Client: How does a binder take hold of a site where oily side chains lie among charged groups and exposed backbone? My target is a metallo-beta-lactamase domain-containing protein.

Target sequence: MEIVEGIHQVEGIIGNVFIVGDQDGLTIVDTGMPRNAEKILDYIRKMNHKPSDVSTIVLTHCHVDHVGSAHDLKELTKAKVAVHEMDADFVAGKKVLPVHKGVAGLAVRAFSGLMKPKPVQPDTALKENDRVGELVVVHTPGHTPGSISLLFPAKRALFVGDAIRVEDDKIAGPSEQYSFNIKLAMESVEKIAQLDFDVLLSGHGSPLRPDASSRVREFLVSVEQKRKYDEIT

Starting binder sequence: SEYDEEIAELEAKMLLAVDAIRKLEKLYDSVKEEGEDDDDAEKLLAEIKDSIDFFRMIYRWLASLRDEVKEKKAQ

Backbone model:
């Protein structure tokens, strides 16, 4: 489905996958859960493109529902894989990110063998303000150490991975139990609120538009009002 | 067949996800009844809800894989 001109979302994949077209070819933003590489390539073929038109696979963060098909996609497209330097070792399988907290952490361990993604060696370790085509890297840590957002200024769109959740067309904050550092994740939401964008593209849920940056600011106001209420009661 | 074995493995894992969801739903209801108007209970309810959503996501992923294998078997 084309969200705006030059930005497509691949349908039927758990963990949102976007395809961005520009003058230099195609960029894939995230890869979903494992075993989805052919669904992503089938969408690219329906766009009248071939696998070799993919120049870059950029990963917003290292969780399985975003990197799950990256190894197979790299093999089938020969594209370069890019991820933030602080997530690179997790994507490459050189380190294991600590288990999620609470009940979710226990549940993730019970399914870990099934959900283990194939490691992929990143070709590029991204930093703040790096570019992937027309996308500008914004480091938005907290969900993972190397979580990034990708700003597409010409389209006024922001890809946020899981730095911000969208549930029932509303902004929800980052998940405490799925985030390595919830305080840092909330600081990253504050950073996102300072950016100018009309369309927010999250790792899960539907595109949020129009006036998406204003909606992030409204969310932060509501969080502050709830905090003040809880301090009084 | 090889397809039938893979379908059975995927369906067994789907049942594990359903069982986890059912247990979490019962826990959710118990915490809600006992902890009404308690801030600590509200945090736990949110954590349980997120865990249910996680297993629903896993179930949907496994179902998609199972359906793809079934489609390949029918060809």
């Amino acid at each position: 489905m084309e969200i705006v001109e030059g930005i497509h979302q691949v349908e039927g994949i758990i963990g949102n996958v976007f395809i961005v077209g520009d003058q230099d070819g195609l960029t894939i933003v995230d890869t979903g859960m494992p075993r989805n590489a052919e669904k992503i390539l089938d969408y690219i073929r329906k766009m009248n493109h071939k696998p070799s038109d993919v120049s870059t696979i950029v990963l917003t963060h290292c969780h399985v529902d975003h990197v799950g098909s990256a190894h197979d996609l790299k093999e089938l497209t020969k594209a370069k894989v890019a991820v933030h330097e602080m997530d690179a070792d997790f994507v490459a399988g050189k380190k294991v990110l600590p288990v999620h907290k609470g009940v979710a952490g226990l549940a993730v361990r019970a399914f870990s063998g099934l959900m283990k993604p194939k490691p992929v060696q990143p070709d590029t370790a991204l930093k703040e303000n790096d570019r992937v085509g027309e996308l500008v890297v914004v480091h938005t840590p907290g969900h993972t150490p190397g979580s990034i957002s990708l700003l597409f200024p010409a389209k006024r769109a922001l890809f946020v991975g899981d730095a911000i959740r969208v549930e029932d067309d509303k902004i929800a904050g980052p998940s405490e139990q799925y985030s390595f550092n919830i305080k840092l994740a909330m600081e990253s939401v504050e950073k996102i609120a300072q950016l100018d964008f009309d369309v927010l593209l999250s790792g899960h849920g539907s595109p949020l538009r129009p006036d998406a940056s204003s909606r992030v600011r409204e969310f932060l106001v509501s969080v502050e009002q709830k905090r003040k209420y809880d301090e009084i009661t | 067949s090889e397809y039938d074995e893979e379908i059975a493995e995927l369906e067994a894992k789907m049942l594990l996800a359903v069982d986890a969801i059912r247990k979490l739903e019962k826990l959710y209801d118990s915490v809600k009844e006992e902890g009404e108007d308690d801030d600590d209970a509200e945090k736990l309810l949110a954590e349980i809800k997120d865990s249910i959503d996680f297993f629903r996501m896993i179930y949907r992923w496994l179902a998609s894989l199972r359906d793809e294998v079934k489609e390949k078997k029918a060809q």

Consultant: It has to cover the oily surface while leaving polar groups with partners or water. This binder uses two helices, mainly the second. Nothing here is assayed; every structure and every effect on binding is a model's prediction. Each variant carries mutations in the binder and is compared with the parent, the best design so far.

Client: What is the predicted consequence of phenylalanine in place of Trp61, proline in place of Leu62, alanine in place of Ser64 and isoleucine in place of Val69?

Consultant: Much weaker binding, with no reliable docked structure. The parent's Trp61 lies against the target's Ile14, Met33, Pro34 and Leu114 and hydrogen-bonds to the Pro34 backbone. Phenylalanine cannot donate that bond, and proline probably disrupts the second helix, but the mutations cannot be judged separately.

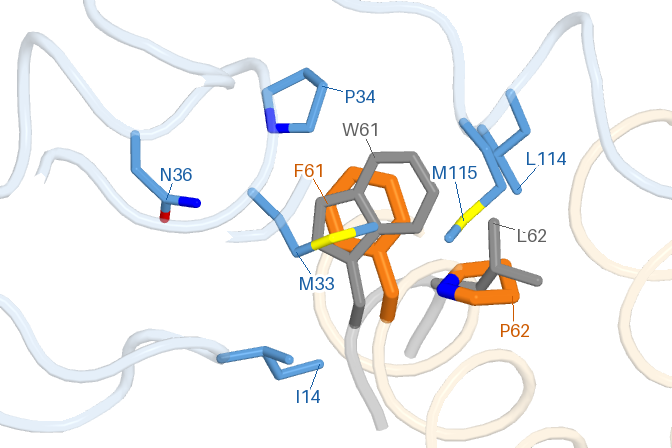
Phenylalanine in place of Trp61 and proline in place of Leu62 near the target's Met33, Pro34 and Leu114, with old side chains gray, new ones orange and target residues blue. Dashes in these pictures mark polar contacts in a single prediction; the text goes by what most predictions agree on, which may be fewer bonds.

Client: With asparagine in place of Phe55 and alanine in place of Ser64, would you expect a stronger or weaker binder?

Consultant: Weaker. Phe55 covers the target's Ala107 and Phe111, which the small, polar asparagine only grazes. Alanine also gives up the serine's hydrogen bond to target Lys39. Either loss could matter.

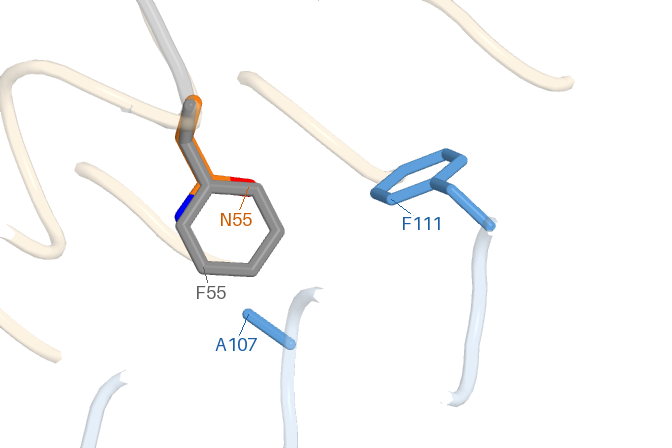
Asparagine in place of Phe55, with target Ala107 and Phe111.

Client: Is lysine in place of Leu16 predicted to strengthen or weaken binding?

Consultant: Neither; it stays about the same, so the parent stands. This first-helix position loses most of its contact with target Phe111, while the binder's Ser51 gains a hydrogen bond to target Gln177. The leucine seems dispensable.

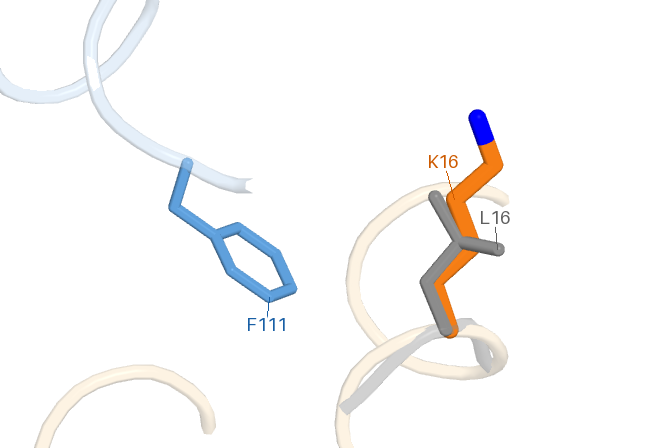
Lysine in place of Leu16, beside target Phe111.

Client: What does asparagine in place of Trp61 do to predicted binding?

Consultant: It becomes far weaker, and no dependable pose emerges. This mutation stands alone, so the tryptophan itself matters. Asparagine can donate a hydrogen bond, but presumably lacks the reach and broad face to span the target's hydrophobic cluster.

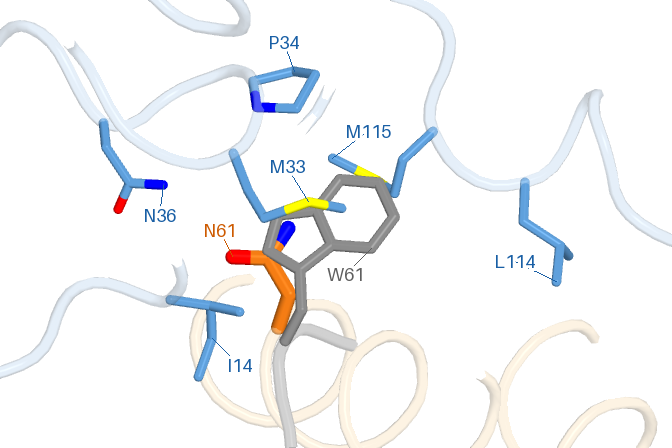
Asparagine in place of Trp61, with target Ile14, Met33, Pro34 and Leu114.

Client: Would glutamate in place of both Lys13 and Leu16 make a stronger or weaker binder in the model?

Consultant: Weaker. The glutamates still touch the target's Leu114 and Phe111, but carboxylates probably suit those oily neighbours poorly. The binder also loses Trp61's contact with target Ile14 and Glu47's backbone hydrogen bond to target Gln177.

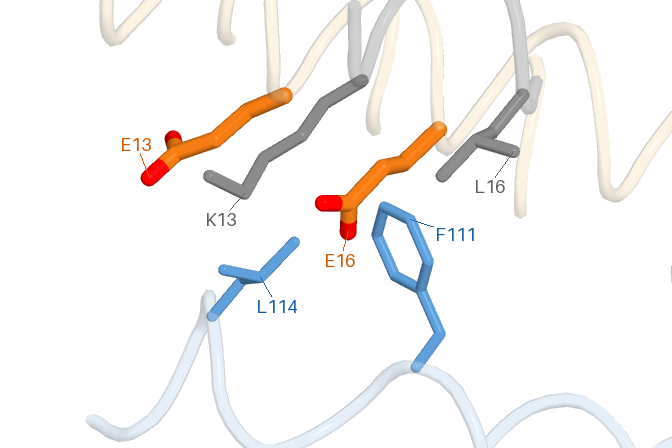
Glutamate in place of Lys13 and Leu16, with target Phe111 and Leu114.

Client: Are asparagine in place of Leu65 and methionine in place of Glu68 predicted to help or hurt?

Consultant: Together they hurt. Leu65 rests along the target's Arg35, which asparagine scarcely reaches, and uncharged methionine cannot keep Glu68's salt bridge to target Lys39. Both losses fall near the end of the second helix and may loosen it.

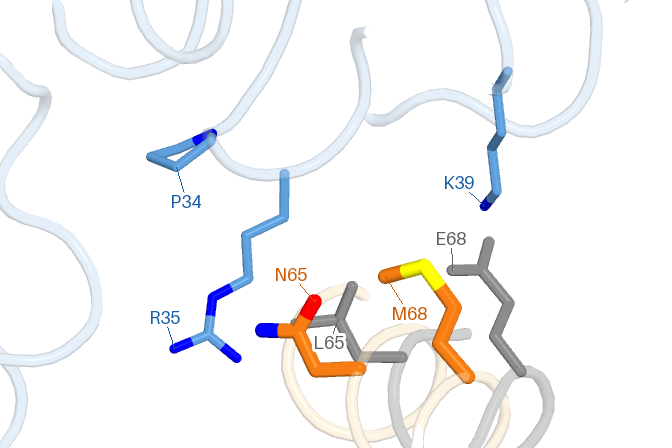
Asparagine in place of Leu65 and methionine in place of Glu68, with target Arg35 and Lys39.

Client: What is predicted for glutamine in place of Glu47, valine in place of both Phe54 and Leu62, and alanine in place of Leu65?

Consultant: Binding is far weaker, with no trustworthy placement. In the parent, Phe54 reaches the target's Val108, Met115 and Tyr178, Leu62 meets its Leu114, and Leu65 its Arg35. Shrinking them all probably removes too much packing, though no single mutation can be blamed.

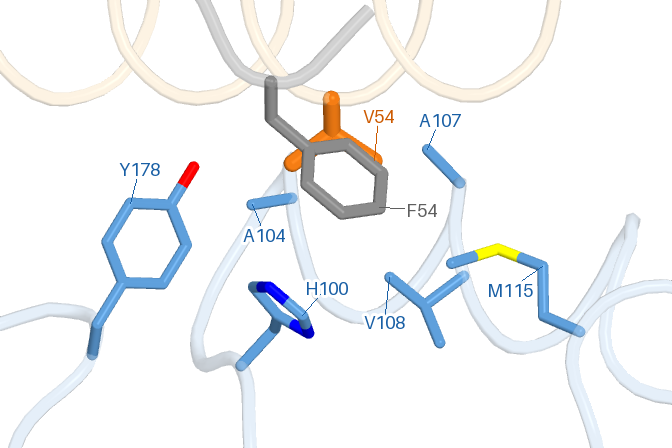
Valine in place of Phe54, with target Val108, Met115 and Tyr178.

Client: With threonine in place of Val69, would you expect stronger or weaker binding?

Consultant: Neither; the prediction is comparable, and the parent stays. Valine only brushes target Arg35, and the similarly sized threonine makes no lasting contact, so little seems at stake here.

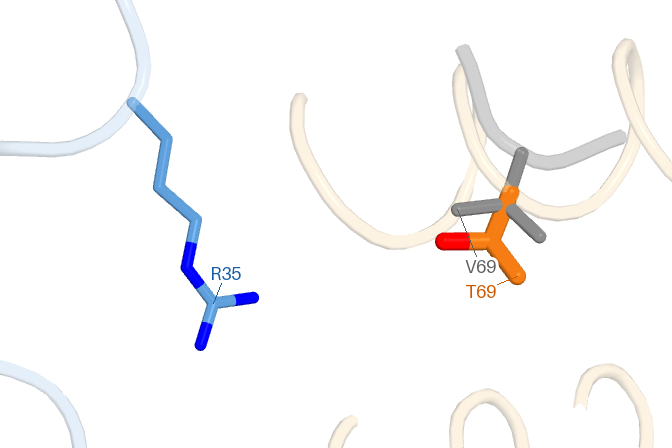
Threonine in place of Val69, near target Arg35.

Client: Is a variant with aspartate in place of Glu6, asparagine in place of Lys13, leucine in place of Phe55 and threonine in place of Val69 predicted to bind more or less strongly?

Consultant: More strongly, and it becomes the parent. Asp6 keeps the salt bridge to target Arg35, Asn13 still meets target Leu114, and Leu55 stays on target Phe111. The binder's Asp39 no longer sits near the like-charged target Asp230, which may help, but Glu68 loses its salt bridge. The contacts do not clearly explain the gain.

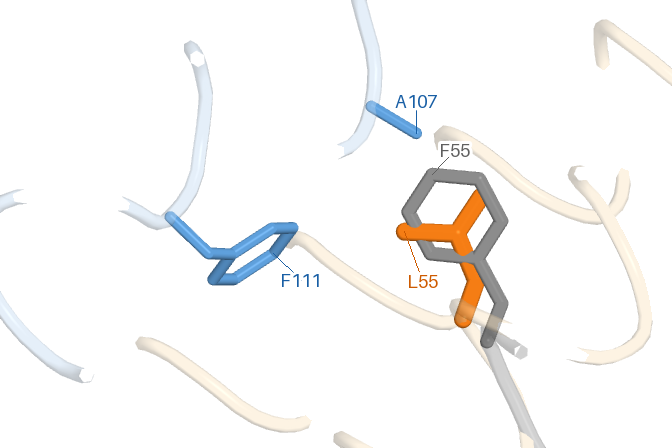
Leucine in place of Phe55, with target Ala107 and Phe111.

Client: What consequence does aspartate in place of Glu47 have in the model?

Consultant: Essentially none for binding, so it is not kept. Glutamate leans on the target's Gln177; aspartate does too, and adds hydrogen bonds to the backbone of target Val103 and Ala104. In the parent, the binder's Ser51 already bonds to that backbone, which may limit the benefit.

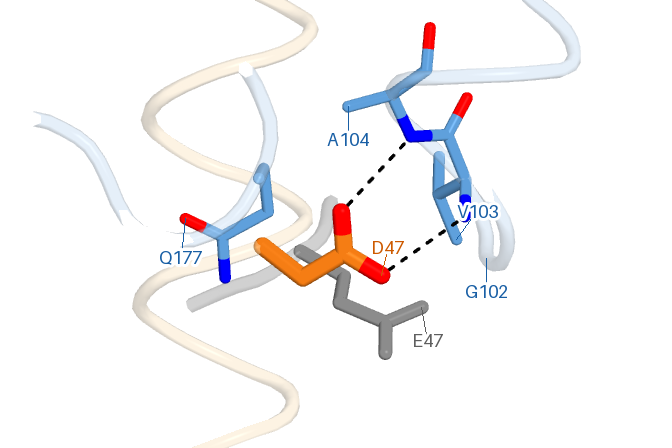
Aspartate in place of Glu47, with target Val103, Ala104 and Gln177.

Client: Would you expect phenylalanine in place of Leu10 and isoleucine in place of Leu65 to give a stronger or weaker binder?

Consultant: Neither, and the parent is unchanged. Position 10 barely reaches target Arg35 with either side chain, while isoleucine preserves leucine's packing on that arginine. Asp6 loses its salt bridge there without an evident net cost.

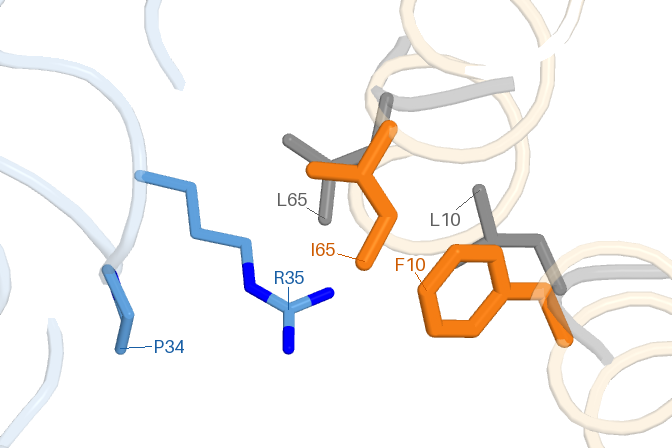
Phenylalanine in place of Leu10 and isoleucine in place of Leu65, with target Pro34 and Arg35.

Client: Are valine in place of Leu44, asparagine in place of Glu47, arginine in place of Phe54 and threonine in place of Leu65 predicted to strengthen or weaken binding?

Consultant: To weaken it greatly, leaving no credible complex. Arginine would bring a charge among the target's Ala107, Val108, Met115 and Tyr178, where Phe54 sits. That is a likely cause, though the other mutations may contribute.

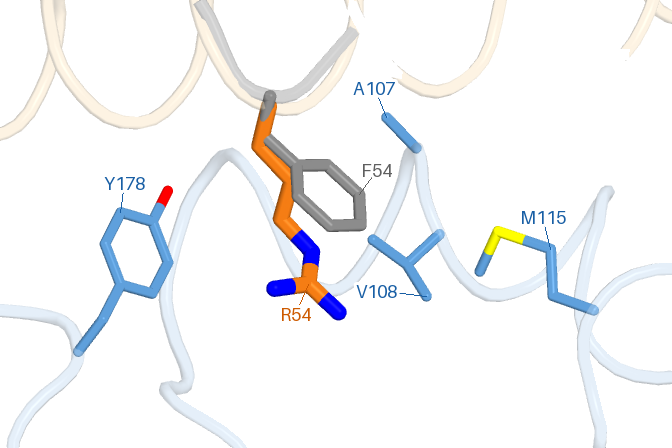
Arginine in place of Phe54, with target Ala107, Val108, Met115 and Tyr178.

Client: What happens to predicted binding with histidine in place of Asn13 and leucine in place of Trp61?

Consultant: It becomes much weaker, again without a settled pose. Leucine is hydrophobic, but has neither tryptophan's flat ring nor its donor for the target's Pro34 backbone. Histidine's share is unknown, yet every replacement of Trp61 so far accompanies the same collapse.

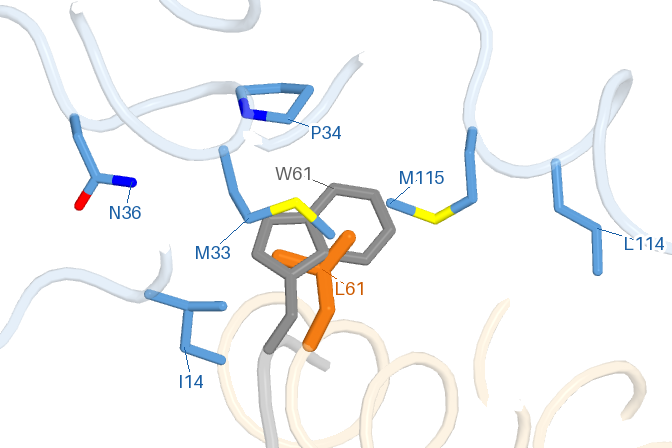
Leucine in place of Trp61, with target Ile14, Met33, Pro34 and Met115.

Client: With lysine in place of Leu16 and alanine in place of Ser51, is the expected binding stronger or weaker?

Consultant: Stronger, and this is the new parent. Where leucine now hardly meets target Phe111, lysine lies against it and hydrogen-bonds to the backbone of target Ala110. Ala51 gives up serine's bonds to the target's Val103 and Ala104 but stays against Val103, and alanine favors a helix. Lysine alone was neutral in the starting design, so the gain may come from alanine or from the combination.

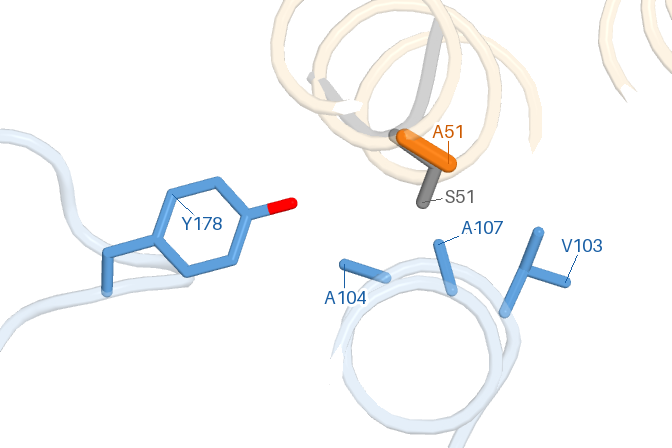
Alanine in place of Ser51, with target Val103 and Ala104.

Client: On this parent, is aspartate in place of Glu47 predicted to strengthen or weaken binding?

Consultant: To strengthen it, and it is carried forward. Glutamate bonds to the backbone of target Val103; the shorter aspartate bonds to both Val103 and Ala104 and nestles against the target's Gly102. The binder's Ala51 settles onto Ala104, and Glu68 regains its salt bridge. The same mutation was neutral earlier, so perhaps removing Ser51 leaves that backbone free for aspartate.

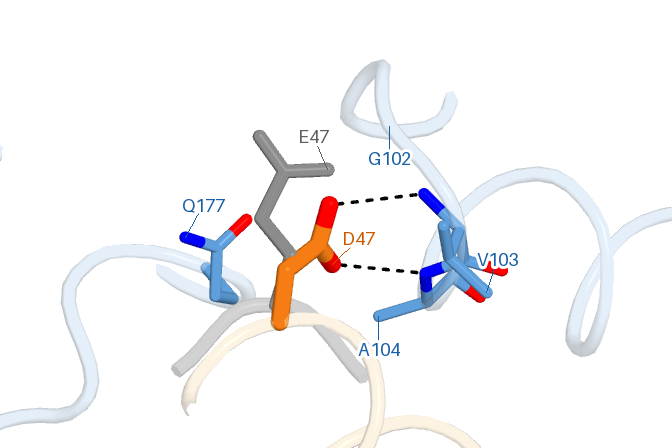
Aspartate in place of Glu47, with target Gly102, Val103 and Ala104.

Client: What is the predicted effect of tyrosine in place of Leu55 and methionine in place of Ile58?

Consultant: Binding becomes weaker. Tyrosine keeps leucine's contacts with the target's Ala107 and Phe111, and methionine keeps isoleucine's with its Phe111 and Met115 while adding Met33. Yet the binder's Asp6 loses its salt bridge and Leu24 leaves target Val103. The new side chains may shift the helices, but the cause is unclear.

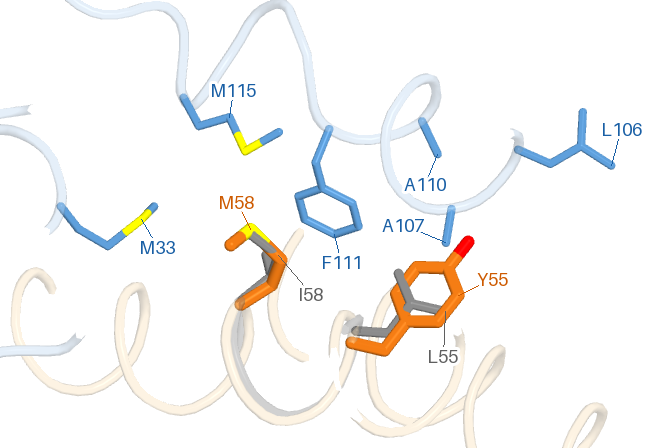
Tyrosine in place of Leu55 and methionine in place of Ile58, with target Met33, Ala107, Phe111 and Met115.

Client: Would you expect a stronger or weaker binder with serine in place of Asn13, glutamate in place of Leu44, asparagine in place of Asp50 and tyrosine in place of Met57?

Consultant: Weaker. Tyrosine keeps methionine's contact with target Ile14 and adds hydrogen bonds to the target's Asp65 and His204. However, Ser13 largely withdraws from target Leu114, position 50 exchanges a backbone bond with target Tyr178 for a bond to Gln177, and Glu68's salt bridge goes. Those losses may outweigh the additions.

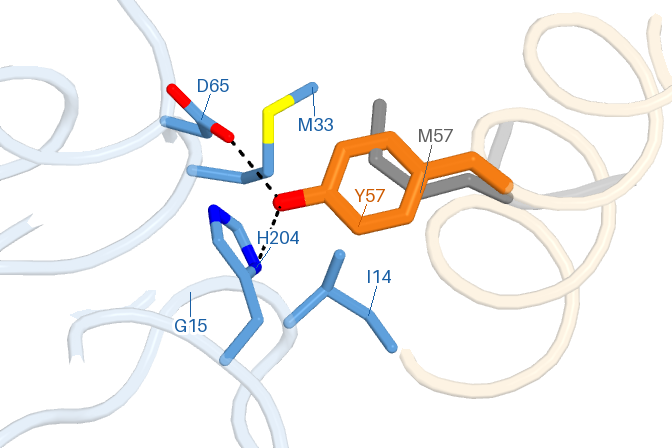
Tyrosine in place of Met57, with target Ile14, Asp65 and His204.

Client: Are glutamate in place of Leu55 and glutamine in place of Glu68 predicted to help or hurt?

Consultant: They hurt badly, and the binder finds no convincing pose. Glutamate would press a charge against the target's Ala107 and Phe111, and glutamine cannot form the salt bridge to its Lys39. The buried charge seems likelier to be responsible, since earlier designs dock without that bridge.

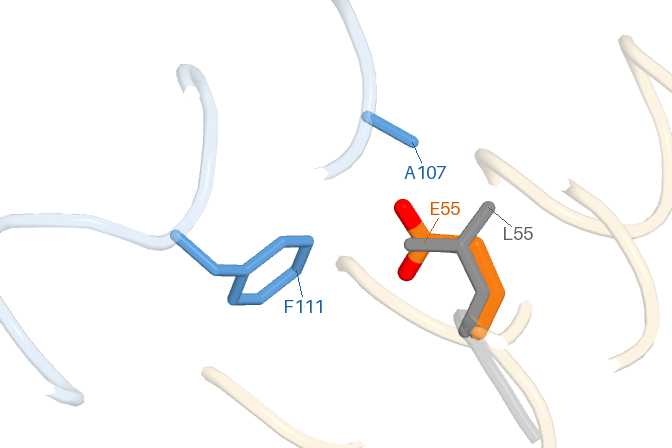
Glutamate in place of Leu55, laid onto the earlier design's pose beside target Ala107 and Phe111.

Client: Which design comes out best overall?

Consultant: The one carrying Asp6, Asn13, Lys16, Asp47, Ala51, Leu55 and Thr69. It is predicted to bind far better than the start, with a confidently modelled interface.

Final binder sequence: SEYDEDIAELEANMLKAVDAIRKLEKLYDSVKEEGEDDDDAEKLLADIKDAIDFLRMIYRWLASLRDETKEKKAQ

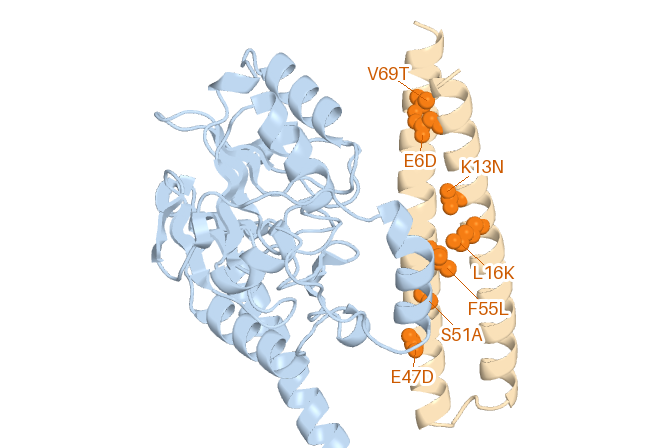
The final complex, with the target pale blue, the binder pale orange and side chains that differ from the start as orange spheres.

Client: So what does this target want from a binder?

Consultant: The predictions favor a hydrophobic face on the second helix. The clearest requirement is Trp61, covering the target's Met33, Pro34 and Leu114 and bonding to the Pro34 backbone. Phe54, Leu55, Ile58 and Leu62 cover the target helix from Ala107 to Met115, with leucine or isoleucine at 65 against its Arg35, though the evidence for these comes from combined mutations.

At the edges, they favor Asp47 together with a small Ala51 at the target's Val103 and Ala104 backbone, and accommodate Lys16 reaching its Ala110. Salt bridges to the target's Arg35 and Lys39 appear less decisive. Avoid replacing Trp61, shrinking the core side chains, putting charge at binder positions 54 or 55, acidifying 13 and 16 together, or placing proline within the second helix.